# Designing a minibinder against rifampin ADP-ribosyl transferase

The target, a bacterial rifampin ADP-ribosyl transferase: MSCLTPRRSSLVRPGSSGQYSGAMHQALDDGPFFHGTKADLGIGDLLTAGFRSNYRPEIVMNHIYFTALRDGAGLAAELATGDGAPRVYVVEPTGDFENDPNVTDKKFPGNPTHSYRSAEPLRVVGEITDWTRPEPESLQRMRDRLAAIAADDRGEIIN

The starting binder, 65 residues long: MTKKQRTEALKLVEEFEHYIVDSEMFDIFNDFLDEILAAKSEEEFQKVMKKYRKKLEEKKEELLQ

Predicted starting complex, target first:
Amino acid sequence: MSCLTPRRSSLVRPGSSGQYSGAMHQALDDGPFFHGTKADLGIGDLLTAGFRSNYRPEIVMNHIYFTALRDGAGLAAELATGDGAPRVYVVEPTGDFENDPNVTDKKFPGNPTHSYRSAEPLRVVGEITDWTRPEPESLQRMRDRLAAIAADDRGEIIN
Amino acid sequence: MTKKQRTEALKLVEEFEHYIVDSEMFDIFNDFLDEILAAKSEEEFQKVMKKYRKKLEEKKEELLQ
Repeated sequence: MSCLTPRRSSLVRPGSSGQYSGAMHQALDDGPFFHGTKADLGIGDLLTAGFRSNYRPEIVMNHIYFTALRDGAGLAAELATGDGAPRVYVVEPTGDFENDPNVTDKKFPGNPTHSYRSAEPLRVVGEITDWTRPEPESLQRMRDRLAAIAADDRGEIIN
Repeated sequence: MTKKQRTEALKLVEEFEHYIVDSEMFDIFNDFLDEILAAKSEEEFQKVMKKYRKKLEEKKEELLQ
């Protein structure tokens, strides 16, 4: 099952009824899609849900996240936890996917960060190396501050 | 920060992290992190949280127009 190719025109007829009440969550982009991470992945690898939250590690994420914005994926890679270099992969969802409800508003049609999630794996089909980065000092400031907040023992000791 | 304060701050971070691809939101977020880590009391902590929740919500609303 592939959601990265445009649906063949023969699959959906023009004028299909709005009877399907769930049409409000249709994806706004056809691709390409990107996933930012510090994991070292190969072409054909599958990215699955089950990662822990970057900021609250006791929470296991039941979706895997991706975006049509290469710069958004790049920022996610820069801020991801882990020791590796930031990497941005081109990915194909292998199942159904939806607009990320954390960044979309039901009152306003749109997905300004072009962000998506799926409970099904993403397949790695490529890698890019060119994305716009924030100023290095500002990015490092953010990383340092997020790490300071996340350090449970340091907060206790500091007080 | 106490454990409770850290949890509250991280929940706000998670709520808005996906908008920081916007450069203004990125800057507001950095300022929040600086101020929240500098808070020395529960009263000061809550003032910073309230200030930045308002700033982040207002910017989010602008982006969603």

The binder's first two helices meet a target helix bearing the nonpolar Met142, Leu146 and Ile149, edged by the positive Arg141 and Arg145. The first binder helix also reaches target loops around Tyr55 and Val103, and the third touches the target's Pro112.

All structures and effects on binding here come from computation, not experiment. Each variant is built on and compared with the current lead, initially the starting binder.

1. Binder Arg6, in the first helix, lies against the target's Ile149 and forms a salt bridge with its Asp152. Does methionine in place of Arg6 improve binding, or is it a liability? It is a predicted liability, and is dropped. No reliable bound arrangement emerges. Methionine lacks arginine's charge and hydrogen-bond donors, and either loss could matter.

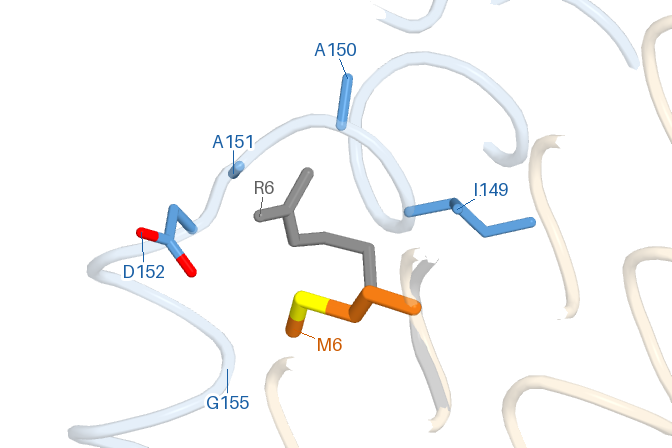
Methionine (orange) in place of Arg6 (gray), overlaid on the earlier pose, with target residues including Ile149 and Asp152 in blue. Only one of the repeated predictions is pictured each time, with dashes for its possible hydrogen bonds; the text counts only contacts that most of the models share.

2. Binder Glu17 hydrogen-bonds to the target's Tyr55, while binder Phe26, in the second helix, rests on the target's Pro134, Ser138 and Met142. Do tryptophan in place of Glu17 and leucine in place of Phe26 tend to improve binding or spoil it? They seem to do neither in the prediction, so the current lead stays. The tryptophan reaches target Tyr55, Leu79, Met142 and Leu146, and the leucine meets Ser138, Leu139 and Met142. A larger side chain may be compensating for a smaller one.

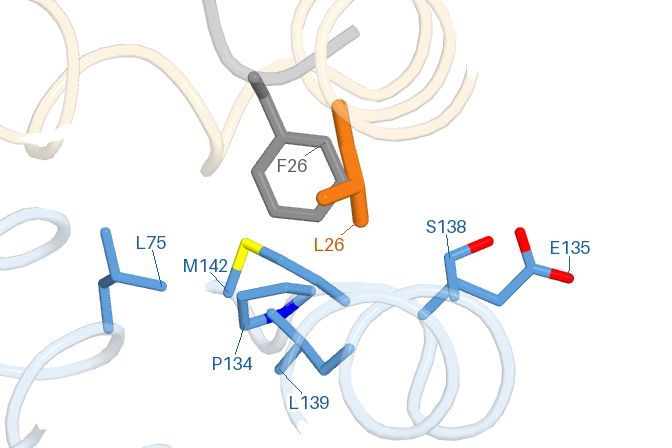
Leucine in place of Phe26, near target Pro134, Ser138, Leu139 and Met142.

3. Binder His18 hydrogen-bonds to target Asp100 and touches Val103, while binder Leu33 sits against target Met142, Arg145 and Leu146. Is binding up, down or flat with leucine in place of His18 and lysine in place of Leu33? Far down, by prediction, and both are discarded. The binder finds no convincing placement. Losing a hydrogen bond and putting charge on a nonpolar patch are both plausible causes.

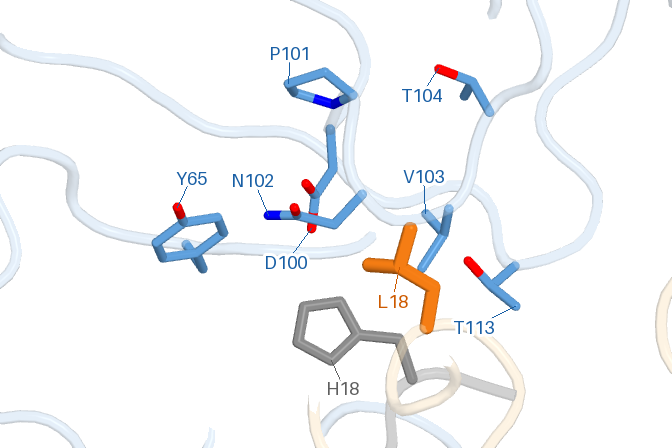
Leucine in place of His18, overlaid on the earlier pose near target Asp100, Asn102 and Val103.

4. Binder Leu37, late in the second helix, nestles against target Arg145, Ala148 and Ile149. What is the impact of tyrosine in place of Leu37? Predicted binding strength decreases, so leucine stays. The modelled complex is uncertain, but a long, rigid ring with a polar tip may fit this spot poorly.

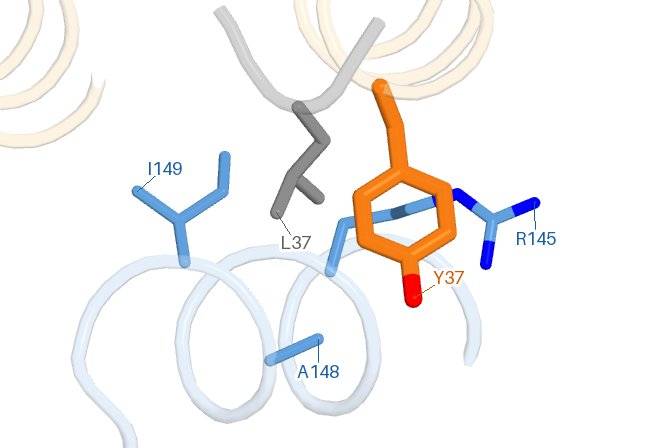
Tyrosine in place of Leu37, beside target Arg145, Ala148 and Ile149.

5. Binder Phe26 covers target Pro134, Ser138 and Met142, whereas binder Ile36 only grazes target Ile149. Is a variant with aspartate in place of Phe26 and leucine in place of Ile36 predicted to be the better binder? No, it is predicted to be far worse and is set aside. No dependable pose appears. Burying a charge where the ring sits seems the likelier cause, though the changes are not tested separately.

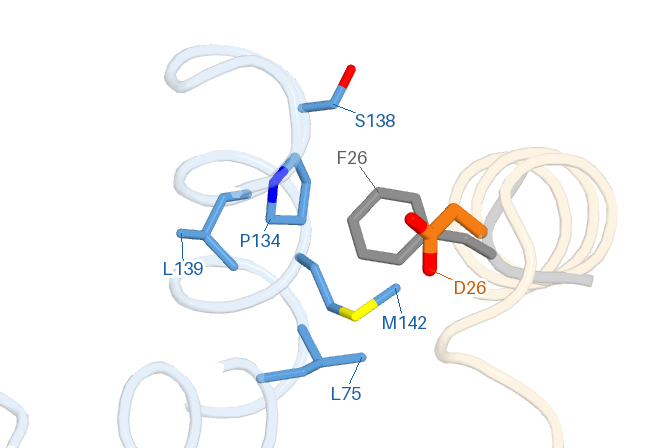
Aspartate in place of Phe26, overlaid on the earlier pose near target Leu75, Pro134 and Met142.

6. Binder Glu15, in the first helix, just brushes target Asn102. What happens with arginine in place of Glu15? Predicted binding stays put, as does the current lead. The arginine finds no lasting partner on the target, which suggests that this position is too peripheral for a charge reversal to count.

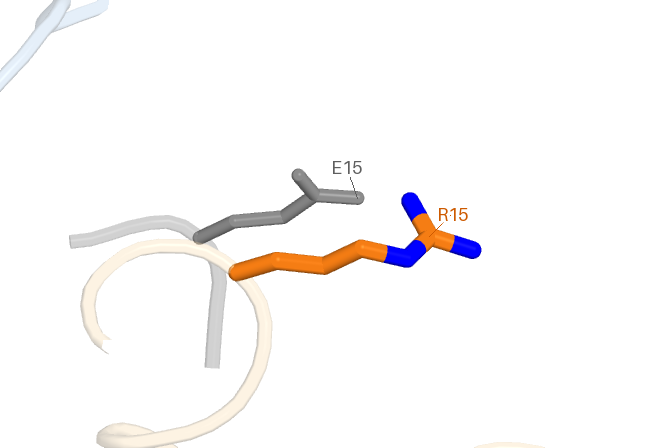
Arginine in place of Glu15, with no target residue near enough to draw.

7. Binder Lys11 lies against the target's similarly charged Arg56, and binder Phe26 against its Pro134, Ser138 and Met142. Do glutamate in place of Lys11 and glutamine in place of Phe26 improve binding, or are they a liability? They are a large predicted liability, and neither is kept. The binder cannot be placed with confidence. Glutamate should relieve the repulsion, so suspicion falls, without proof, on trading the nonpolar ring for an amide.

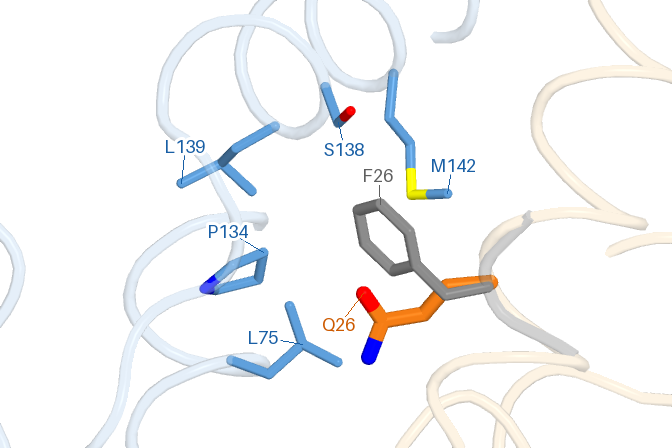
Glutamine in place of Phe26, overlaid on the earlier pose near target Pro134, Leu139 and Met142.

8. Binder Met1, at the tip of the chain, makes only glancing contact with target Ile149. Does phenylalanine in place of Met1 tend to improve binding or spoil it? It tends to spoil predicted binding, so methionine remains. No trustworthy complex results, and so faint an original contact does not explain the loss.

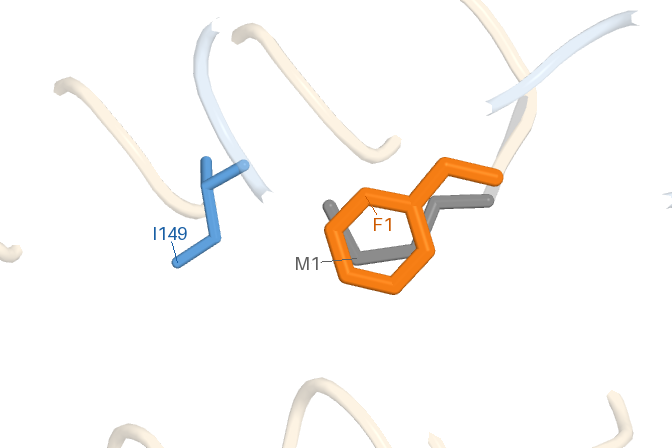
Phenylalanine in place of binder Met1, overlaid on the earlier pose near target Ile149.

9. Binder Asp34, in the second helix, forms salt bridges with target Arg141 and Arg145. Is binding up, down or flat with asparagine in place of Asp34? Predicted binding is sharply down, and aspartate stays. The variant has no well-defined pose. Because asparagine is nearly the same size but neutral, this lone change points to the negative charge as what the arginines need.

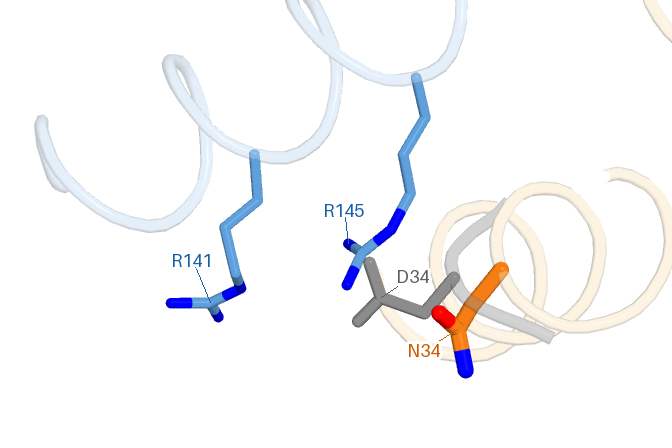
Asparagine in place of Asp34, with target Arg141 and Arg145.

10. Binder Tyr19, ending the first helix, leans on target Val103 and hydrogen-bonds to its backbone. What is the impact of tryptophan in place of Tyr19? Predicted binding strength increases, and this variant becomes the current lead. The tryptophan spans target Val103, Pro112 and Thr113, and its broader ring probably more than repays the lost hydrogen bond. Binder Val21 also gains contact with target Thr113, and binder Phe29 with target Leu146. Binder Arg6 loses its salt bridge, so that pairing appears dispensable.

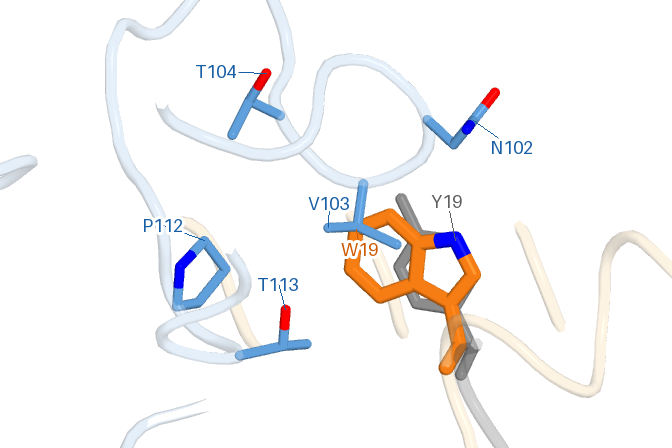
Tryptophan in place of Tyr19, beside target Val103, Pro112 and Thr113.

11. Binder Ser23, opening the second helix, has no stable target contact, while binder Phe26 now touches target Leu75, Pro134, Ser138, Leu139 and Met142. Do glycine in place of Ser23 and leucine in place of Phe26 make a better predicted binder? No, a far worse one, which is dropped. Its placement is unreliable. Glycine may loosen the helix, or leucine may underfill the site without the tryptophan at position 17 that accompanies it in variant 2.

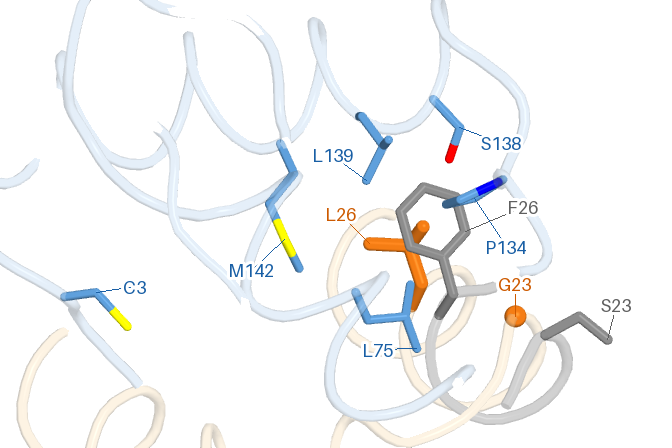
Leucine in place of Phe26 and glycine in place of Ser23, near target Leu75, Pro134 and Met142.

12. In the current lead, binder Glu14 has no lasting target contact, and binder Trp19 covers target Val103, Pro112 and Thr113. What happens with methionine in place of Glu14 and arginine in place of Trp19? Predicted binding decreases, and neither change is kept. The methionine finds no steady partner, and the arginine only skims the target's Met1 and Thr113. Losing the ring's broad contact is the likely cost.

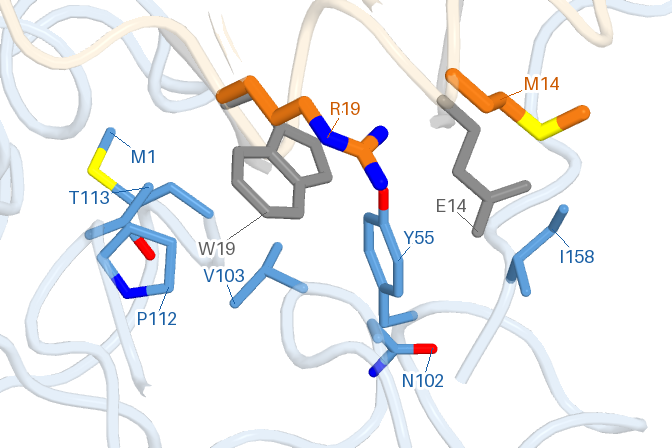
Arginine in place of Trp19 and methionine in place of Glu14, with target Tyr55, Val103, Pro112 and Thr113.

13. Neither Glu14 nor Ser23 of the binder holds steadily to the target. Do tryptophan in place of Glu14 and methionine in place of Ser23 improve binding, or are they a liability? They greatly improve predicted binding, and both enter the current lead. The tryptophan lies on target Gly155 and Ile157, the methionine on target Thr132 and Pro134. Both probably help by covering more loop surface, but their shares cannot be separated.

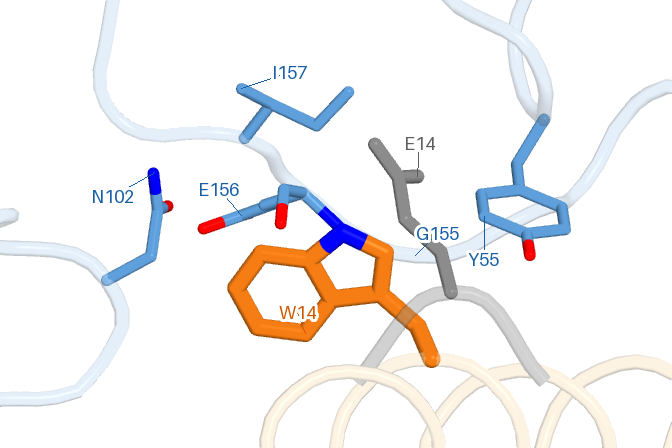
Tryptophan in place of Glu14, near target Tyr55, Gly155 and Ile157.

14. Binder Ile36, in the second helix, still scarcely reaches target Ile149. Does tryptophan in place of Ile36 tend to improve binding or spoil it? It spoils predicted binding badly, so isoleucine stays. The ring does settle against Ile149, but binder Arg6 and Leu37 lose their hold on target Ala148, and binder Leu33 parts from target Met142. The added bulk may disturb its neighbours' fit.

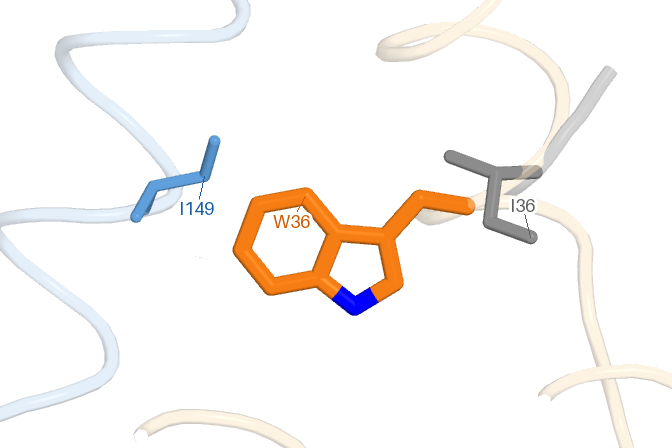
Tryptophan in place of Ile36, beside target Ile149.

15. Binder Asn30 hydrogen-bonds to the backbone of target Ser138 and touches Met142, while binder Glu61, in the third helix, has no regular target partner. Is binding up, down or flat with glutamine in place of Asn30 and lysine in place of Glu61? About flat, as computed, and the current lead stands. The glutamine meets target Arg141 and Met142, and the lysine meets target Phe108. These gains may be offset by lost contacts, including hydrogen bonds to target Ser138 and Tyr55.

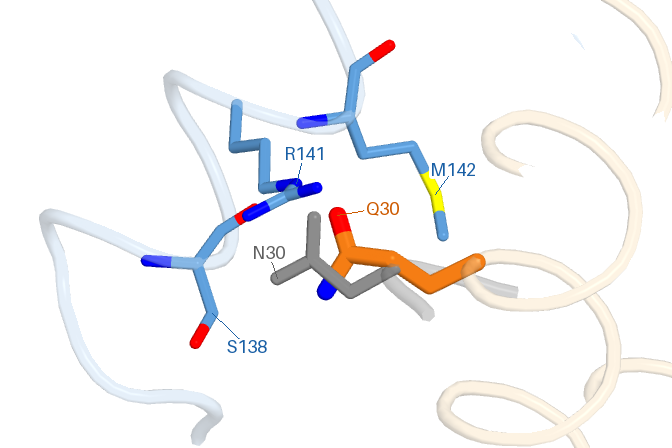
Glutamine in place of Asn30, with target Ser138, Arg141 and Met142.

16. Binder Met23 rests on target Thr132 and Pro134, and binder Leu63, near the chain's end, lightly brushes target Pro112. What is the impact of phenylalanine in place of Met23 and aspartate in place of Leu63? Predicted binding strength decreases, and both are discarded. The ring keeps methionine's partners and adds target Asp71, Leu75 and Arg133. The aspartate meets Pro112, but binder Leu64 leaves it, and hydrogen bonds to target Tyr55 and Ser138 disappear. Those losses may outweigh the gains, with either change responsible.

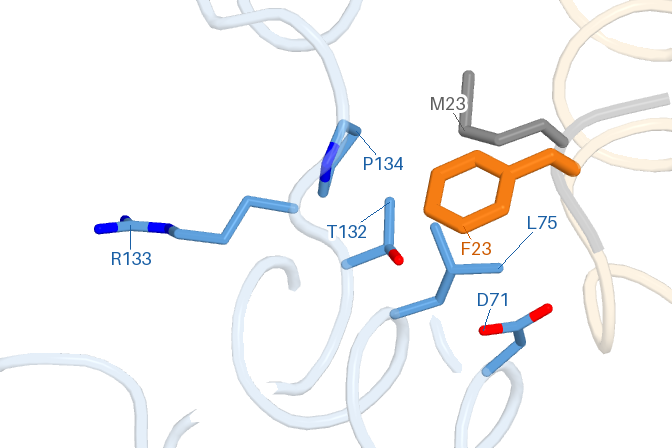
Phenylalanine in place of Met23, among target Asp71, Leu75, Thr132, Arg133 and Pro134.

17. Binder Asp22, in the loop joining the first two helices, hardly contacts target Leu75. What happens with proline in place of Asp22? Predicted binding falls steeply, and aspartate stays. Proline makes no stable target contact, and the binder shifts. Its His18 trades target Val103 for Tyr65, and its Arg6 loses a hydrogen bond to the backbone of target Ile149. Proline's constrained backbone probably reshapes the turn.

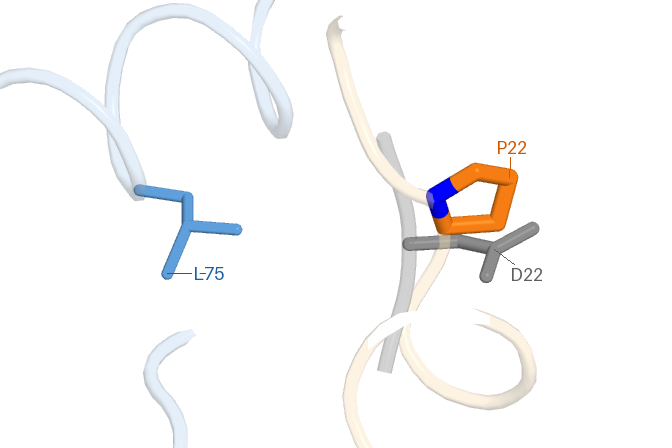
Proline in place of Asp22, near target Leu75.

The best design overall is variant 13, predicted to bind far better than the start. It carries tryptophan in place of Glu14, tryptophan in place of Tyr19 and methionine in place of Ser23.

Its sequence: MTKKQRTEALKLVWEFEHWIVDMEMFDIFNDFLDEILAAKSEEEFQKVMKKYRKKLEEKKEELLQ

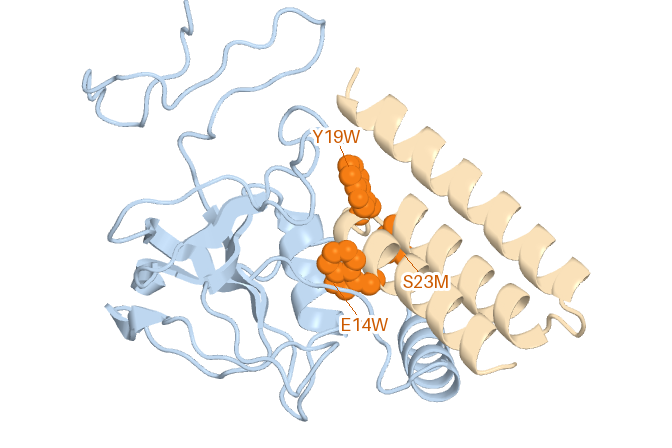
The whole final complex, with the target pale blue, the binder pale orange and the changed side chains as orange spheres.

What does this target want from a binder? The predictions favor a nonpolar face, formed by binder Phe26, Phe29, Leu33 and Leu37, along the target helix from Ser138 to Ile149. Beside it, they favor a negative charge at binder position 34, facing target Arg141 and Arg145. Binder Arg6 is preferred to methionine, perhaps because it can hydrogen-bond to the backbone at that helix's end.

Around this core, the predictions favor large, mostly nonpolar side chains that reach the target's loops. Tryptophan at binder position 19 helps on its own, while tryptophan at 14 and methionine at 23 are supported only as a pair.

They disfavor neutralizing binder Asp34, putting proline at 22, and adding the aromatic rings tried at 1, 36 and 37. Polar or charged residues at 26 and 33, arginine at 19 and glycine at 23 also look risky, though that evidence comes from paired changes. Added bulk seems to pay when it covers fresh target surface and leaves the core's fit intact.